Tuning a minibinder against a Flavobacteriales plasmid stabilization protein

The target is a plasmid stabilization protein from unclassified Flavobacteriales: MKYNFKLEFNPQIHTDIQHQVDYYKKETKSHVLGKRFAKTVKKEVLRLKKYALQYEVKYDDIRCLPIPKFPFRAHYSVNEKNNTVKVEAIISTSQSPDKWVKK

The starting design is an 83-residue helical minibinder: MLSKEEVEKKFKRFQKLLAKFIENPKDKDNLQSAVASFLEDNQEFVIENKDKLIELVEKQIKDKKSREYLIANLEFMAIDEDD

The site on the target spans a strand and neighboring helices. Phe9, Ile13, Ile17, Val45 and Leu46 form a hydrophobic patch, bordered by Glu8, Pro11 and His14 and by a positively charged row of Lys39, Lys42 and Lys49. The starting binder covers the patch with Phe76 and Met77 from helix 4, while helices 2 and 3 and an acidic tail loop meet the lysines.

All structures and outcomes here are computed predictions, and none comes from a binding experiment. Each candidate is made from the best design so far and compared with it, and its mutations carry forward only if it does better.

1. E68K/I79D scores below the starting design. The binder's Ile79, in the tail, originally rests against target Ala38 and Lys42, while Glu68 in helix 4 only grazes target Pro11. The model cannot place the mutant reliably. Trading a hydrophobic contact for a charge is a plausible cost, even near lysines, but the two mutations cannot be separated.

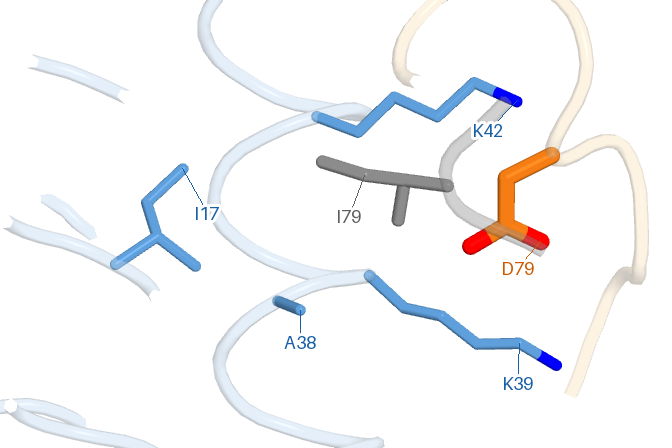
I79D near target Ala38, Lys39 and Lys42, with the old side chain gray, the new one orange and target residues blue. The close-ups each come from a single predicted structure, whose polar contacts are dashed; the text goes by what most predictions agree on, which may be fewer bonds.

2. A72M comes out behind in the prediction. Ala72, in binder helix 4, sets its methyl group against target Pro11. With methionine there, no dependable binding arrangement emerges, so a shortage of room for the longer side chain is only an inference.

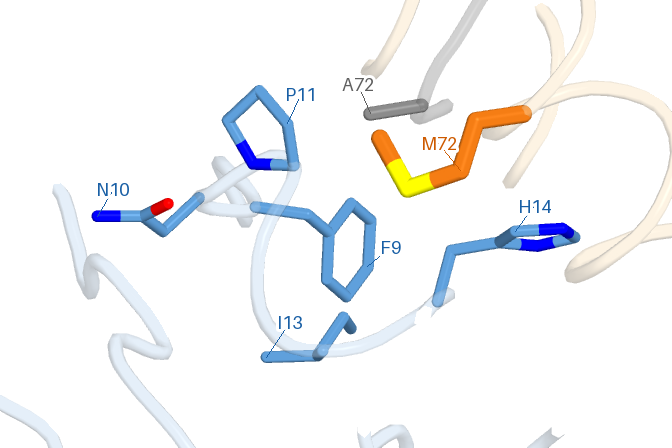
A72M beside target Phe9, Pro11 and His14.

3. E40S is computed to be favorable and is kept. In binder helix 2, Glu40's salt bridge to target Lys49 becomes a hydrogen bond from serine, and neighboring Asp41 takes up the charge pairing. Binder Ser33 also gains contact with target Glu8, and Tyr69 with the backbone of target Phe9, although the binder's Ala72 and Glu75 lose touch with Pro11 and His14, respectively. The smaller residue may let the helices settle differently.

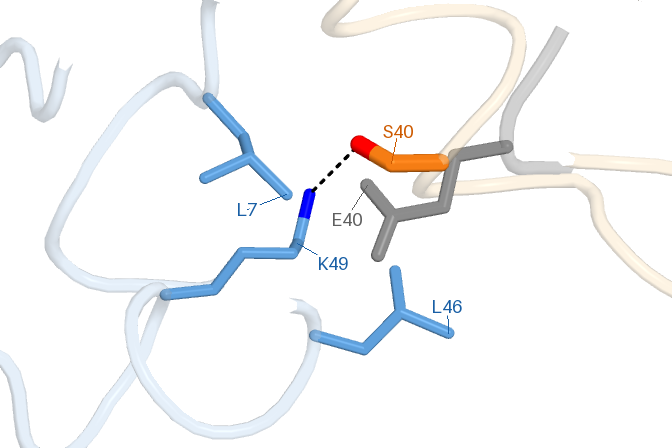
E40S with target Leu7, Leu46 and Lys49.

4. F76M comes out ahead and joins E40S. The phenylalanine in binder helix 4 spreads across target Phe9, His14, Ile17, Val41, Lys42 and Val45, whereas methionine concentrates on Phe9, Ile13 and Ile17. Binder Ala72 regains target Pro11, and Tyr69 moves its hydrogen bond to target Glu8. A flexible hydrophobic chain may fit this patch better than a rigid ring, despite touching less of it.

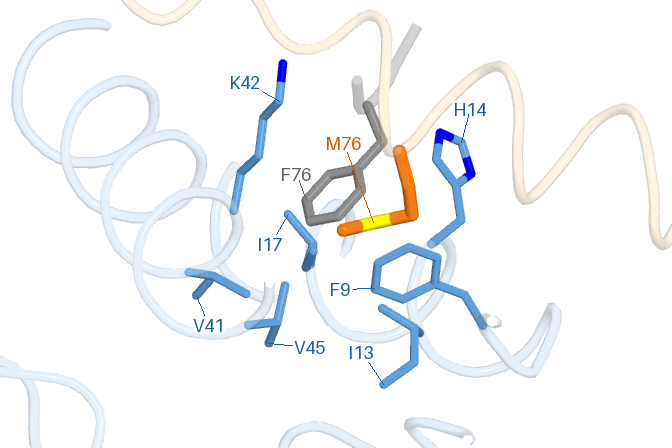
F76M among target Phe9, Ile13, Ile17 and Val45.

5. S40D/A72W scores far below the best design so far. Beforehand, binder Ser40 hydrogen-bonds to target Lys49 and Ala72 lies against target Pro11; afterward, the binder's placement is uncertain. Crowding by tryptophan would agree with the A72M result, though returning an acid to position 40 may also contribute.

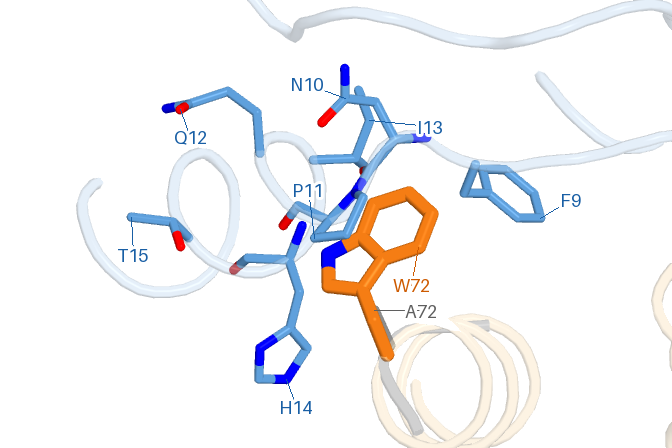
A72W, overlaid on the earlier design's pose, near target Phe9, Pro11 and His14.

6. I79L is much less likely to bind, by the model. Leucine preserves the tail's contacts with target Ala38 and Lys42, including a backbone hydrogen bond, but no longer reaches Lys39, which also loses its salt bridge to binder Asp83. These are modest changes for so large an effect. Isoleucine branches closer to the backbone and may help hold the tail in position.

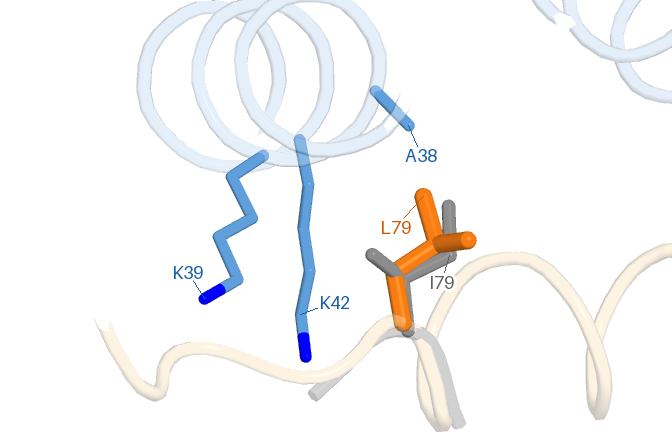
I79L against target Ala38, Lys39 and Lys42.

7. Y69Q is computed to be strongly unfavorable. Tyr69, in binder helix 4, hydrogen-bonds to target Glu8 and lies against both Glu8 and Pro11. Glutamine only brushes these residues and target Lys86, and binder Gln43 loses contact with target Leu46. An amide can form hydrogen bonds, but apparently cannot replace the ring's reach and broad surface.

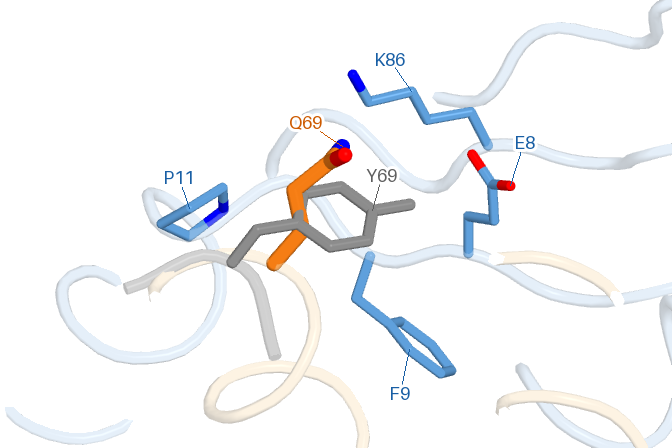
Y69Q with target Glu8, Pro11 and Lys86.

8. D83H scores about level, so aspartate stays. At the tip of the binder's tail, Asp83 forms salt bridges with target Lys35 and Lys39, while histidine scarcely reaches Lys35. These charge pairs seem to add little, perhaps because a chain end is mobile and surrounded by water.

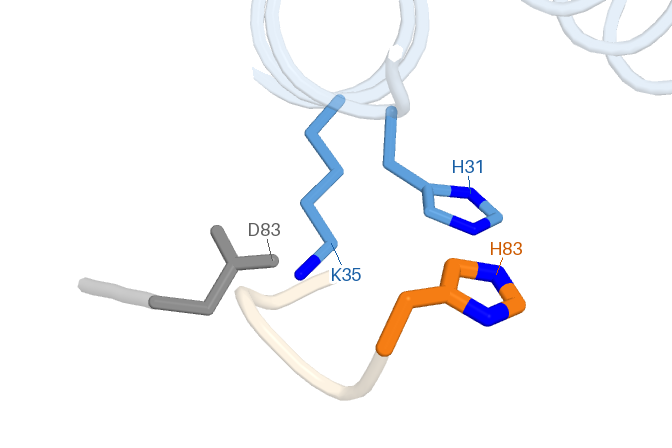
D83H near target His31 and Lys35, with the old binder overlaid on the new pose.

9. E75N leaves the prediction essentially unchanged and is not kept. Both glutamate and asparagine lean on target His14 from binder helix 4, which suggests that this contact does not need a negative charge.

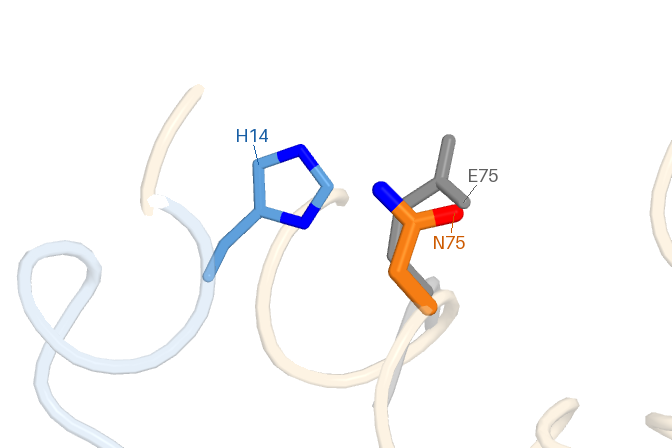
E75N next to target His14.

10. S33P/M76E falls far behind in the prediction. Binder Ser33 hydrogen-bonds to target Glu8 before the change, and Met76 nestles among target Phe9, Ile13 and Ile17. The mutant has no trustworthy docked position. Either mutation could be responsible: proline can disrupt helix 2, and glutamate brings a charge to a hydrophobic patch.

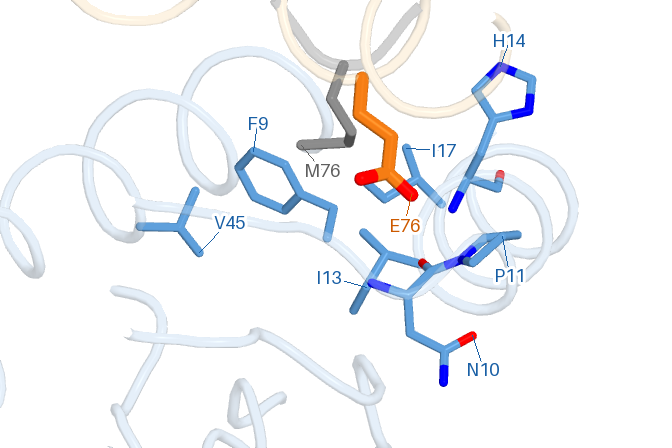
M76E, overlaid on the earlier design's pose, among target Phe9, Ile13 and Ile17.

11. D41P/Q43E is far less likely to bind, by the model. Proline removes the salt bridge from binder Asp41 to target Lys49, and nearby Ser37 loses contact with target Lys6. In binder helix 3, glutamate turns Gln43's hydrogen bond with target Lys42 into a salt bridge but gives up target Leu46. Proline may distort helix 2, though the glutamate could share the blame.

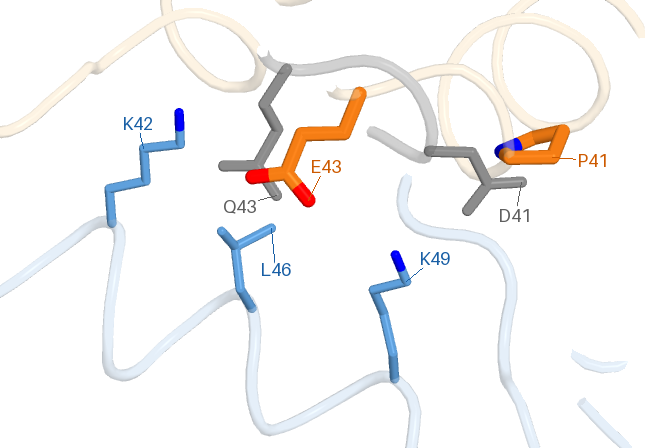
D41P/Q43E with target Lys42, Leu46 and Lys49.

12. Q43D/N49L scores above the best design so far, and both mutations carry forward. Binder Asp43 lies against target Lys42 and forms a salt bridge where glutamine offers a hydrogen bond. Binder position 49, also in helix 3, makes no lasting target contact as either residue. Elsewhere, binder Ser40 trades a hydrogen bond to target Lys49 for contact with Leu7, and the tail's Asp83 lets go of target Lys39. The short acid is the more visible explanation, but an indirect effect of leucine remains possible.

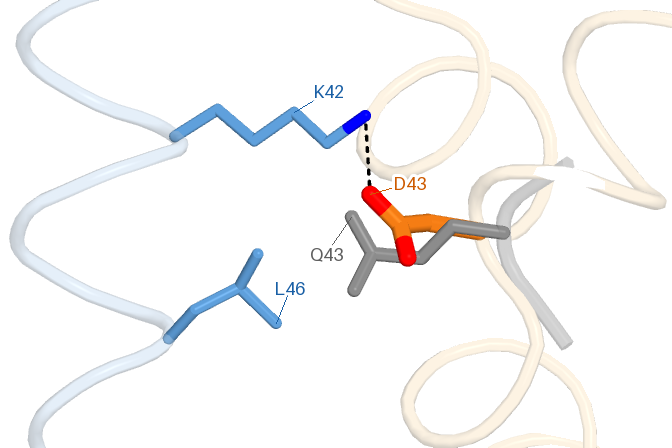
Q43D beside target Lys42 and Leu46.

13. E81T/D82N is more likely to bind, by the model, and is adopted. In the binder's tail, Glu81 touches only target Lys39, whereas threonine lies along Lys39, Lys42 and Lys43. Binder Asn82 makes a glancing contact with Lys39 that Asp82 lacks, and Asp83 recovers its salt bridge to that lysine as Ile79 loses touch with it. The pair removes two acids beside a positive surface, so fit may matter more here than net charge.

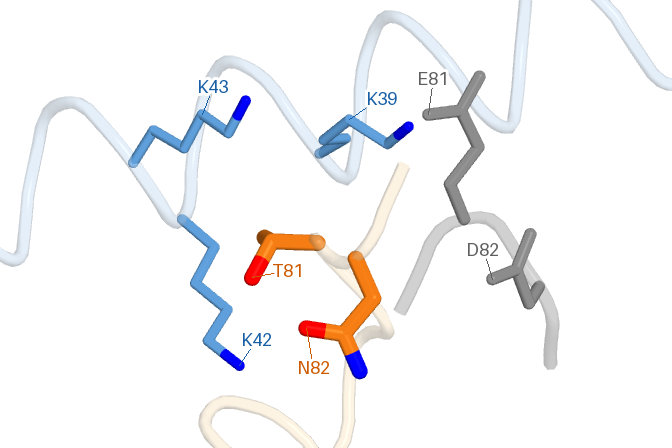
E81T/D82N near target Lys39, Lys42 and Lys43, with the old binder overlaid on the new pose.

14. L31Q/A36I comes out about even and is set aside. Both positions are in binder helix 2, where residue 31 has no stable target contact and isoleucine meets target Glu8 as Ala36 does. The binder loses contacts with target Lys6 and Leu7 and gains one with Lys86, with little net effect.

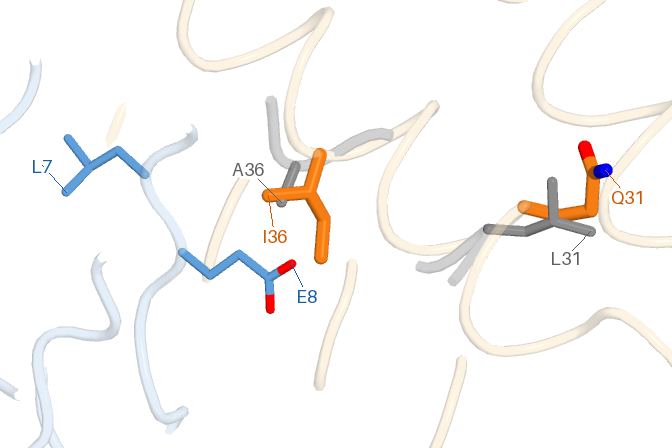
L31Q/A36I with target Leu7 and Glu8.

15. Q15K makes no appreciable difference to the prediction, and glutamine remains. Neither side chain engages the target from binder helix 1, so the added positive charge is probably too distant to matter.

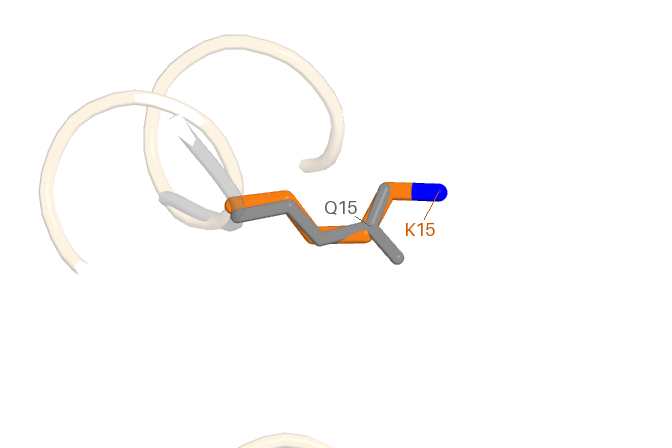
Q15K, with no target residue close enough to draw.

16. D80P scores much the same as the best design so far and is not retained. Aspartate and proline both just skim target Lys39. This spot in the binder's tail seems to need no charge, and a loop has no helical hydrogen bonding for proline to interrupt.

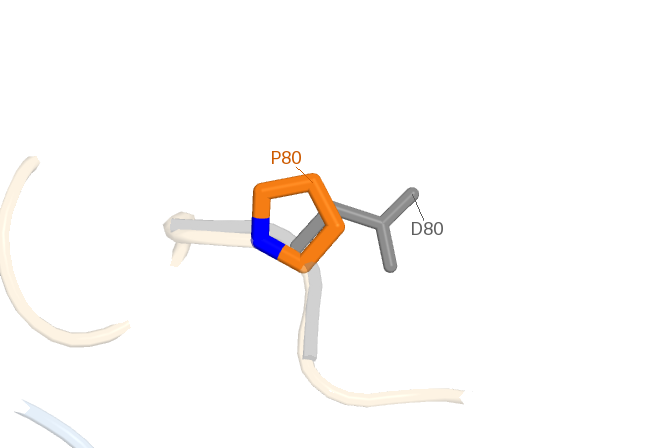
D80P, with no target residue near enough to show.

17. A36R/M76G is computed to be highly unfavorable. Binder Ala36 and Met76 previously contact target Glu8 and the hydrophobic patch, respectively, and the model finds no convincing placement for the mutant. Glycine would leave target Phe9, Ile13 and Ile17 without their partner side chain. Arginine might also be crowded, or repelled by target Lys6.

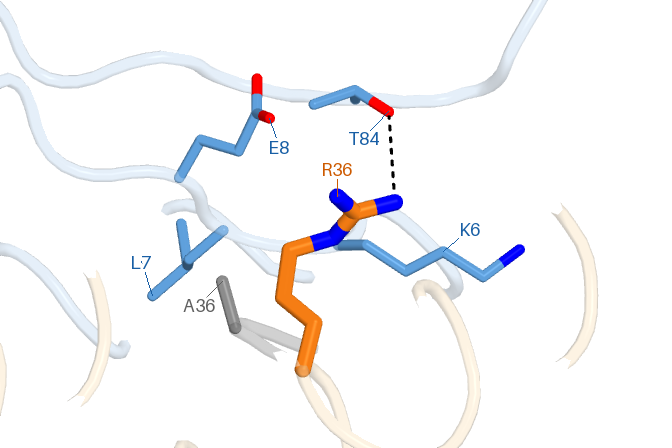
A36R near target Lys6, Leu7 and Glu8.

18. S33G/E75L is computed to be roughly neutral and is left out. Glycine gives up binder Ser33's hydrogen bond to target Glu8. Leucine still rests on target His14, but without the hydrogen bond that binder Glu75 makes at this stage. Both bonds look dispensable, possibly because water competes for them at the rim of the interface.

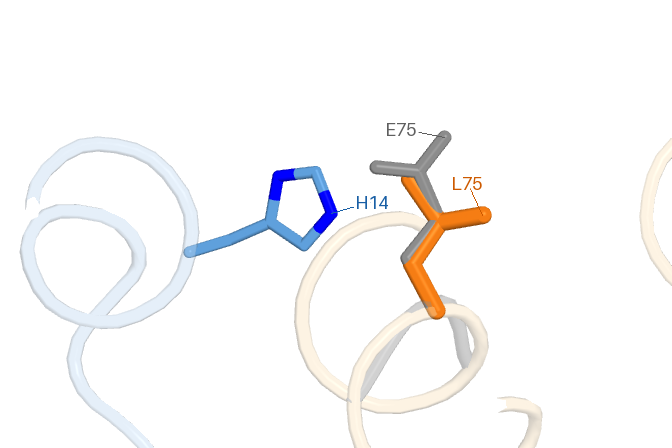
E75L against target His14.

19. A36S/D43E comes out far behind in the prediction. Binder Ser36 still touches target Glu8, and Glu43 preserves the salt bridge to target Lys42. Binder Ser40 loses target Leu7, while Asn82 gains a backbone hydrogen bond to target Lys39. The contacts do not explain a drop this large. Both candidates with Glu43 fare badly, but each carries another mutation.

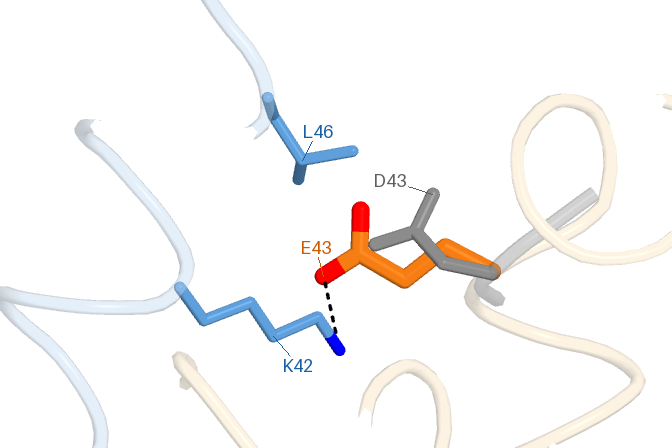
D43E with target Lys42 and Leu46.

The best design overall is candidate 13, which carries E40S/Q43D/N49L/F76M/E81T/D82N. It scores far above the starting design, and its interface is predicted with confidence.

Its sequence is: MLSKEEVEKKFKRFQKLLAKFIENPKDKDNLQSAVASFLSDNDEFVIELKDKLIELVEKQIKDKKSREYLIANLEMMAIDTND

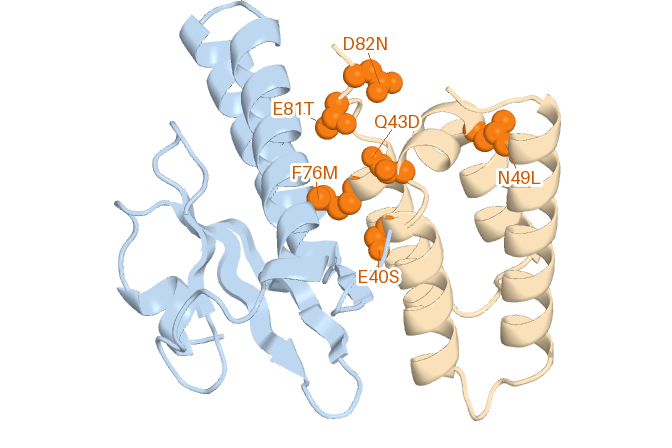
The final complex, with the target pale blue, the binder pale orange and side chains that differ from the start as orange spheres.

The predictions favor a binder whose helix 4 fits closely over the target's hydrophobic patch. Methionine is preferred to phenylalanine at binder position 76, facing target Phe9, Ile13 and Ile17. Tyrosine suits position 69, against target Glu8 and Pro11, and a small alanine suits position 72. Binder Asn73 and Met77 also contact target Phe9, though no candidate tests them.

Along the target's lysines, placement appears to count for more than total negative charge. The favored binder has a small, polar Ser40 and an acidic Asp41 at target Lys49, and a short acid, Asp43, at target Lys42. Its tail lays the branched Ile79 and Thr81 along the target helix spanning Ala38 to Lys43. Single mutations support the choices at 40 and 79, while the evidence for 41, 43 and 81 comes from pairs. Binder positions 15, 75, 80 and 83 tolerate the substitutions tried.

The clearest things to avoid in the binder, by the model, are bulk at 72, loss of the tyrosine at 69 and even a conservative leucine at 79. Paired mutations add less certain warnings against a charge or glycine at 76, proline in helix 2 and glutamate at 43.